A proline set among the hydrophobic side chains of neighboring helices marks this site on the target, a PIN family toxin from a Nocardioidaceae toxin-antitoxin system. The binder was a 68-residue miniprotein.

Target sequence: MKTYERVLLDTHAYISLVSDPDRLSPTAYEAVIDIDTEVFVSAASLWEISTKTRLSRLLGGDTLAATFEDRTRLHVLERLPMDFNHSRLAGELDWDHRDPFDRMLAAQSMLENLPLVTKDSRLRAYESIHTIW

Starting binder sequence: SKKFVVMKALKYLRKMSKDEKFIIFIVGEEEKKISIKEAIEIIEDIKKDPEKYPFSVRNGKKNISSRV

This is the structural model for those sequences.
């Protein structure tokens, strides 16, 4: 049975956790549920939520964006800021996936040594990161 | 939704019940030392409507709270 000291949520996993944790796979659930596991959520996820809300591509996005800080406090999630090294690597990744949010999450996963909790097949196929689902 | 916090509390209490019998339980304004078995039963009921009954469970080292 795998245990993790620190993990990073992708945006979908974050939304699942705070809205309906039954949407987490059993493996993802076990990775995030232990009180001793530090669970991170990226500023990139707030950027993604806000962007998709503005584009009318995320139901309930207004509430998710408005309550992001309160929900991270309630669920004891560590907020991970983006920095220059994250940004440089996200742009430089030798990966043909063009989604900037996924590229930022992958870069942060690599640089901060945080396994990424994601069901997204493009992220799970990227061999440079460790993914959990 | 406070459902994840409720699930986390239940997971922790079930793990802890292997070595401990009692926990500090807080709901409303009342703080009580109760059995872990009783705490689990109460929190299973809270799980049916997680937003309605903010609670905390605590031992000396760990605190899990749905209170803000």
């Amino acid at each position: 049975m795998k245990t993790y000291e620190r993990v990073l949520l992708d945006t979908h996993a974050y939304i699942s956790l705070v809205s309906d944790p039954d949407r987490l796979s059993p493996t993802a659930y076990e990775a995030v549920i232990d009180i001793d596991t530090e669970v991170f959520v990226s500023a990139a996820s707030l950027w993604e939520i806000s962007t998709k809300t503005r584009l009318s591509r995320l139901l309930g996005g207004d509430t998710l964006a408005a309550t992001f800080e309160d929900r991270t406090r309630l669920h004891v999630l560590e907020r991970l800021p983006m920095d220059f090294n994250h940004s440089r690597l996200a742009g430089e990744l030798d990966w043909d996936h063009r989604d900037p949010f996924d590229r930022m999450l992958a870069a942060q996963s690599m640089l901060e040594n945080l396994p990424l909790v994601t069901k997204d097949s493009r992220l799970r196929a990227y061999e440079s990161i460790h993914t959990i689902w | 939704s406070k459902k994840f916090v409720v699930m986390k509390a239940l997971k922790y209490l079930r793990k802890m019940s292997k070595d401990e019998k009692f926990i500090i339980f807080i709901v409303g304004e009342e703080e009580k030392k109760i059995s872990i078995k009783e705490a689990i039963e109460i929190i299973e009921d809270i799980k049916k409507d997680p937003e309605k009954y903010p609670f905390s469970v605590r031992n000396g080292k760990k605190n899990i709270s749905s209170r803000v």

Binding was never measured, and every structure and outcome described here is a computed prediction.

In the starting model, the binder's first helix lay across that proline, Pro21, and the target's nearby Leu17, Tyr29, Val32, Ile33 and Ile35. Binder lysines paired with the acidic residues around this patch: Asp22, Glu30, Asp34 and Asp36. Each mutant was made from the best design so far, called the current lead, and compared with it.

## Mutant 1: F4G

F4G removed the side chain of binder Phe4, which sat early in the first helix against the target's Leu17, Pro21, Val32, Ile33 and His75. The mutation was computed to be highly unfavorable, and no reliable binding pose emerged. Glycine probably left the hydrophobic patch uncovered, and its flexibility may also have loosened the helix.

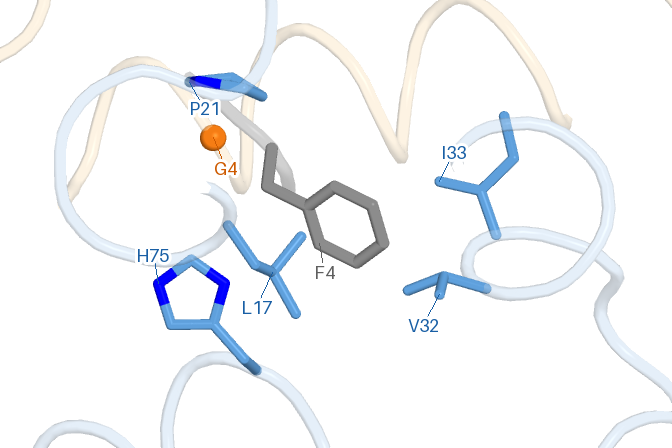
F4G, with the old side chain in gray, the new residue in orange, and target Leu17, Pro21, Val32, Ile33 and His75 in blue. Throughout, dashed lines are the polar contacts of just the one model drawn; the text counts only contacts that most of the models share.

## Mutant 2: K11A

Two turns along the helix, binder Lys11 formed a salt bridge with target Glu30 and leaned on Ile33. K11A trimmed it to a methyl group. This mutant was superior by the score and became the current lead. Ala11 gave up the salt bridge and only grazed Ile33, so the contacts did not explain the gain. Alanine's strong preference for helices may have outweighed an exposed charge pair.

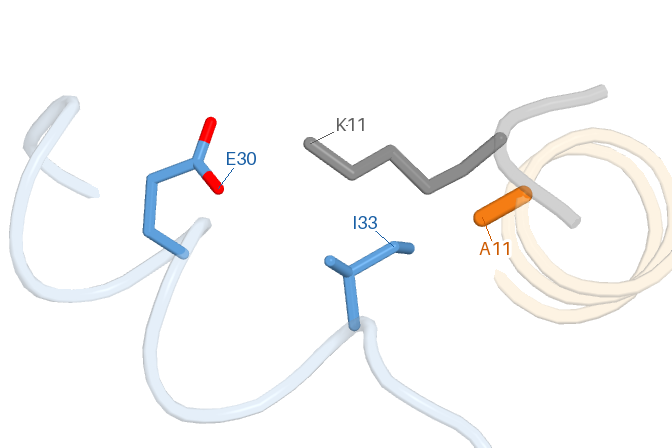
K11A beside target Glu30 and Ile33.

## Mutant 3: F4I

F4I put a branched aliphatic group in place of the binder ring that met target Leu17, Pro21, Val32, Ile33 and His75. By the score, it was far inferior to the current lead. The binder could not be placed with confidence, which suggested that hydrophobicity was insufficient here without the ring's reach and flat shape.

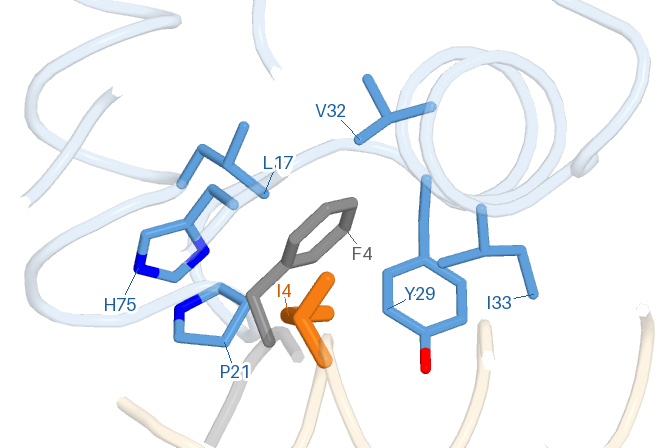
F4I among target Leu17, Pro21, Tyr29, Val32, Ile33 and His75.

## Mutant 4: R67E

Binder Arg67, in the C-terminal loop, made only glancing contact with target Leu74, and R67E reversed its charge. The change was computed to be essentially neutral and was not kept. Glu67 brushed Leu74 just as lightly, while binder Val68 gained a contact with target Asp70. The position was probably too peripheral for its charge to matter much.

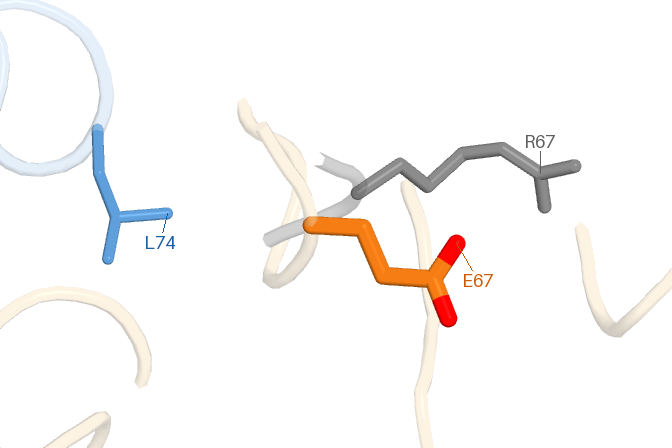
R67E next to target Leu74.

## Mutant 5: F4K

F4K brought a long, positively charged side chain to the spot where binder Phe4 rested against target Leu17, Pro21 and their neighbors. It was computed to be strongly unfavorable, leaving the pose uncertain. Lysine's methylene groups can cover some nonpolar surface, but taking its charged tip out of water would probably be costly.

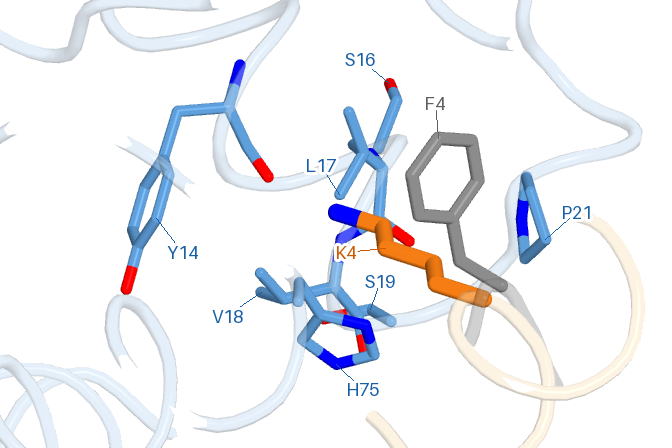
F4K overlaid on the earlier design's pose, with target Tyr14, Ser16, Leu17, Val18, Ser19, Pro21 and His75.

## Mutant 6: F4E

With F4E, a negative charge replaced the same binder ring in the patch around target Leu17, Val32 and Ile33. The mutant was greatly inferior by the score and gave no dependable complex. Since both charges fared badly, the likely trouble was the loss of the ring and the placing of any charge in a largely nonpolar setting.

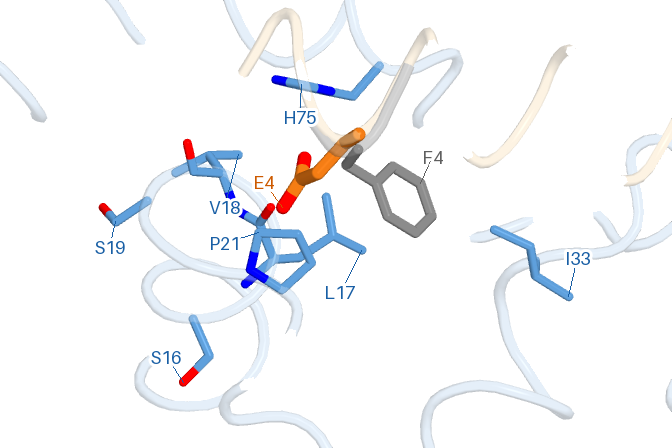
F4E superimposed on the earlier design's pose, with target Ser16, Leu17, Val18, Ser19, Pro21, Ile33 and His75.

## Mutant 7: A11I

A11I enlarged binder Ala11, which lightly touched target Ile33, into a branched hydrophobic residue. The result was computed to be very unfavorable, and the prediction did not settle on a pose. This position had accepted both alanine and the longer, flexible lysine, so isoleucine's bulk close to the backbone may have crowded Ile33 or strained the helix.

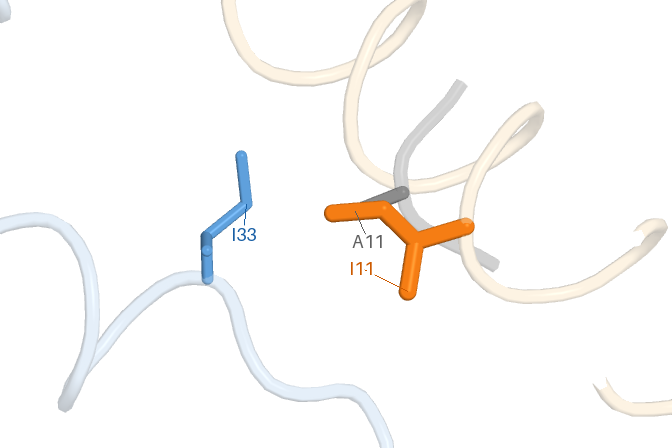
A11I facing target Ile33.

## Mutant 8: M7V

Binder Met7, one helical turn beyond Phe4, lay against target Pro21 and Tyr29. M7V made it shorter and branched. This mutant was far inferior by the score, with no trustworthy placement on the target. Valine probably could not reproduce methionine's reach, and a branch at the beta carbon suits a helix less well.

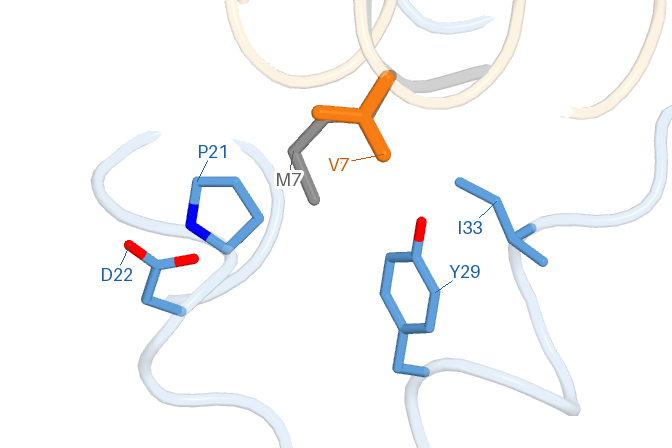
M7V laid over the earlier design's pose, with target Pro21, Asp22, Tyr29 and Ile33.

## Mutant 9: F4T

F4T substituted a small, hydroxyl-bearing residue for binder Phe4, whose ring spanned the patch from target Leu17 and Pro21 to Ile33 and His75. The computed effect was severely unfavorable, and the binding mode was unresolved. Threonine plausibly combined the drawbacks of earlier replacements: too little volume, beta branching and polarity.

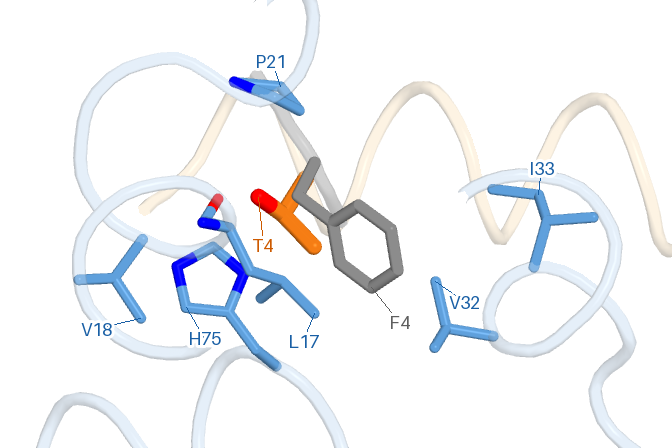
F4T placed on the earlier design's pose, with target Leu17, Val18, Pro21, Val32, Ile33 and His75.

## Mutant 10: Y12W

Binder Tyr12, in the first helix, rested on Ile35 in a target loop, and Y12W widened its aromatic surface. The mutation was computed to be favorable, making K11A+Y12W the current lead. Trp12 kept the same partner. Its larger indole ring may have covered Ile35 more fully, although no new contact appeared to account for the gain.

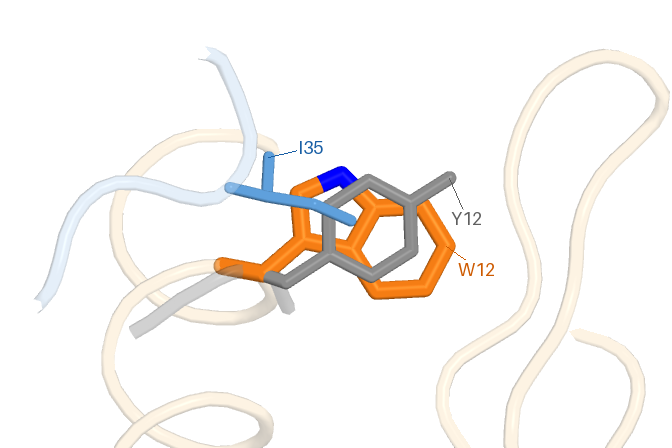
Y12W against target Ile35.

## Mutant 11: F4I

F4I was next made with Trp12 present, again replacing the binder ring that contacted target Leu17, Pro21, Val32, Ile33 and His75. It was far inferior to the current lead by the score and yielded no credible pose. The tryptophan farther along the helix apparently could not compensate for losing Phe4.

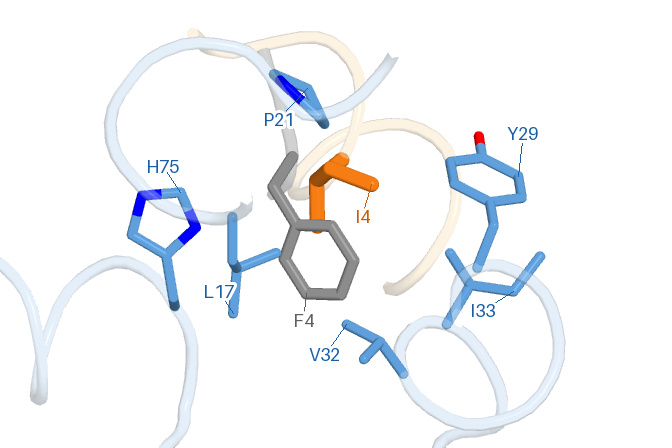
F4I with target Leu17, Pro21, Tyr29, Val32, Ile33 and His75.

## Mutant 12: M7V

M7V was also added to K11A+Y12W, shortening the binder side chain that reached target Pro21 and Tyr29. It was computed to be highly unfavorable, and the binder's position remained in doubt. The same result in two backgrounds pointed to a local mismatch between valine and this position.

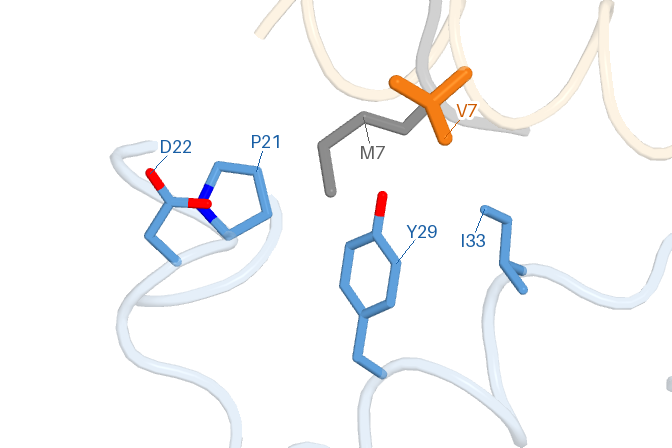
M7V near target Pro21, Asp22, Tyr29 and Ile33.

## Mutant 13: M7N

M7N exchanged binder Met7, the nonpolar partner of target Pro21 and Tyr29, for a polar amide. The mutant was inferior by the score, though less drastically than M7V. Asn7 formed a hydrogen bond to Tyr29 but lost Pro21, and binder Val5 picked up a contact with target His75. The hydrogen bond, which valine's side chain cannot make, may have partly repaid the lost packing.

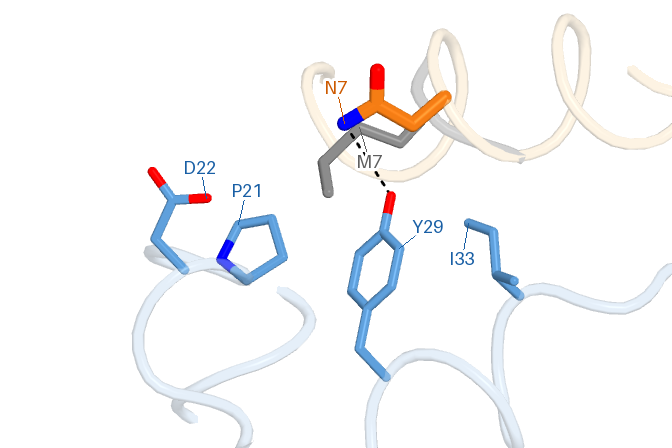
M7N alongside target Pro21, Asp22, Tyr29 and Ile33.

## Mutant 14: I64Q

From the binder's fourth strand, Ile64 pressed on target Ile35, which binder Trp12 also contacted. I64Q made the position polar. This was computed to be strongly unfavorable, and no well-defined complex was predicted. Glutamine may have broken up the hydrophobic cluster around Ile35 or weakened the strand, where isoleucine's branching is an asset.

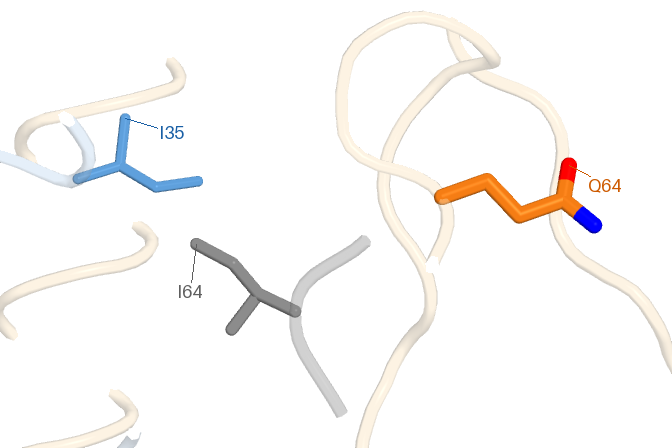
I64Q overlaid on the earlier design's pose, with target Ile35.

## Mutant 15: N63G

N63G removed the side chain of binder Asn63, a residue in the same strand with no consistent target contact. By the score, the mutant was greatly inferior, and its pose could not be trusted. Interface contacts offered no explanation. Glycine might have destabilized the strand that held neighboring Ile64 in place.

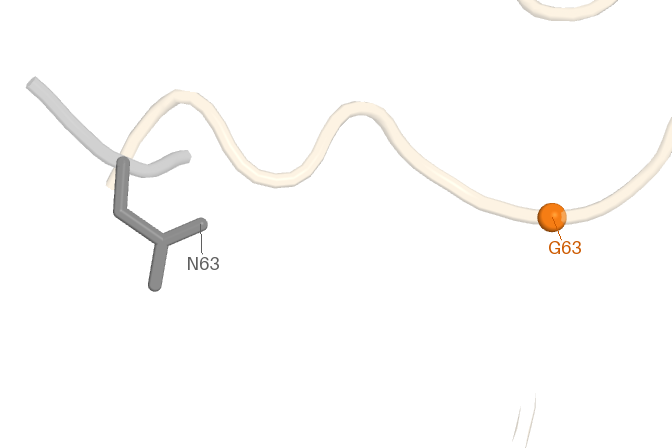
N63G superimposed on the earlier design's pose, with no target residue near enough to be drawn.

## Mutant 16: K3L

Near the start of the first helix, binder Lys3 lay along target Pro21 and formed a salt bridge with Asp22. K3L replaced it with an uncharged hydrophobic residue. The change was computed to be unfavorable. Leu3 preserved the Pro21 contact but could not pair with Asp22, suggesting that the charge was useful at this edge of the site.

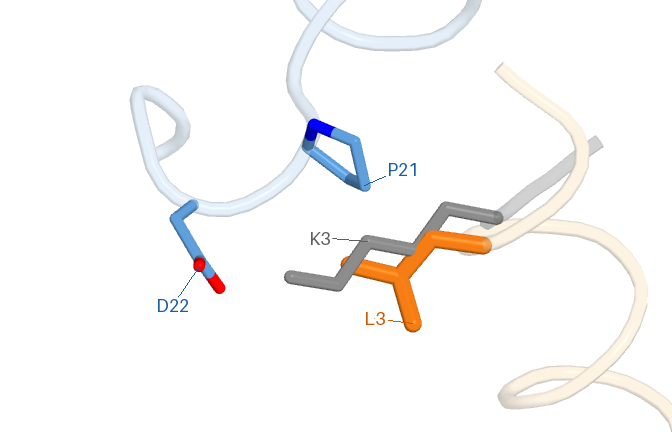
K3L beside target Pro21 and Asp22.

## Mutant 17: K8R

In the current lead, Lys8 of the binder's first helix only skimmed target Val32, Ile33, Asp34, His75 and Val76. K8R kept the positive charge but spread it over a guanidinium group. The mutant was superior by the score, and K8R+K11A+Y12W became the current lead.

Arg8 hydrogen-bonded to the target backbone at Val32 and His75 and settled against Ile33 and Ile35. Elsewhere, binder Ser1 gained a contact with target Ser19, and binder Lys15 lost a salt bridge to target Asp36. Arginine's broad array of donors probably let it bridge two target segments that lysine had engaged only loosely.

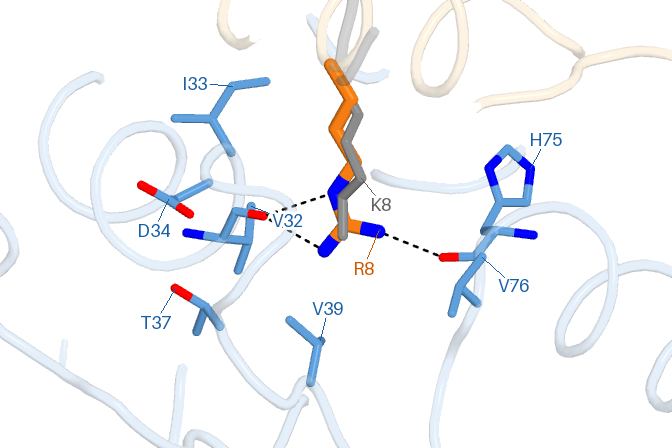
K8R among target Val32, Ile33, Asp34, Thr37, Val39, His75 and Val76.

## Mutant 18: F4I

With Arg8 in place, binder Phe4 contacted target Leu17, Pro21, Val32 and Ile33, and F4I was made in this background. It was computed to be very unfavorable and was not retained.

This time there was a pose to interpret. Ile4 touched target Tyr29, Ile33 and His75 but no longer engaged Leu17, Pro21 or Val32. Binder Met7 also lost Pro21, while binder Lys15 regained its salt bridge with target Asp36. The shorter side chain seemed to seat the helix differently, at the expense of packing around the proline.

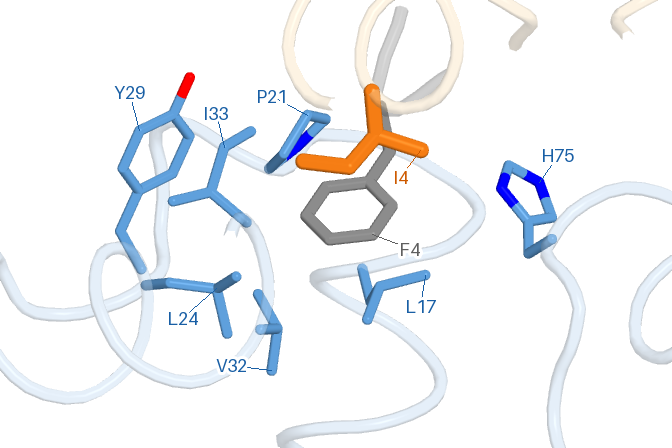
F4I surrounded by target Leu17, Pro21, Leu24, Tyr29, Val32, Ile33 and His75.

## The best design and what the target favored

The best design was K8R+K11A+Y12W. It was far superior to the starting binder by the score, and its interface was predicted with confidence.

Final binder sequence: SKKFVVMRALAWLRKMSKDEKFIIFIVGEEEKKISIKEAIEIIEDIKKDPEKYPFSVRNGKKNISSRV

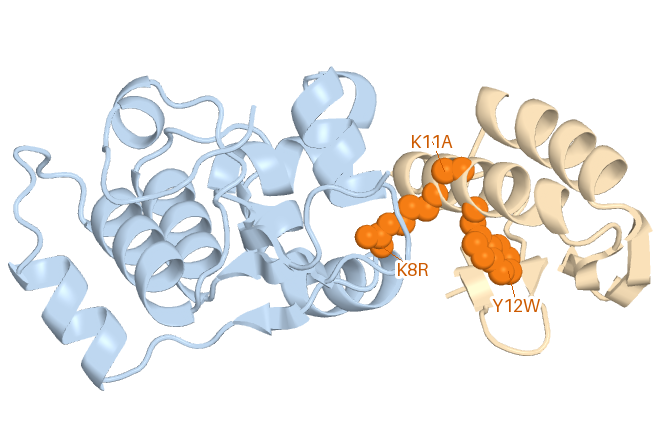
The whole final complex, with the target in pale blue, the binder in pale orange, and the side chains changed by K8R+K11A+Y12W as orange spheres.

The predictions favored a binder helix with phenylalanine at position 4, covering target Leu17, Pro21, Val32 and Ile33, and a long, flexible methionine at position 7, reaching Pro21 and Tyr29. They preferred arginine at binder position 8, where it bonded to the target backbone, and hydrophobic cover for target Ile35 from binder Trp12 and Ile64. Alanine did best of the residues tried at position 11.

At the rim, the models favored a positive charge at binder position 3, opposite target Asp22, whereas the salt bridge to Glu30 was dispensable. The final model also paired binder Lys15 and Lys62 with target Asp34 and Asp36, set binder Val5 against target Leu74, and hydrogen-bonded binder Ser1 to target Val18 and His75, though those binder positions were never varied.

The predictions argued against small, branched aliphatic or charged residues at binder position 4, where no other aromatic was tried. They also disfavored valine or asparagine at 7, isoleucine at 11, glutamine at 64, and glycine at 63, in the strand that probably supported the interface.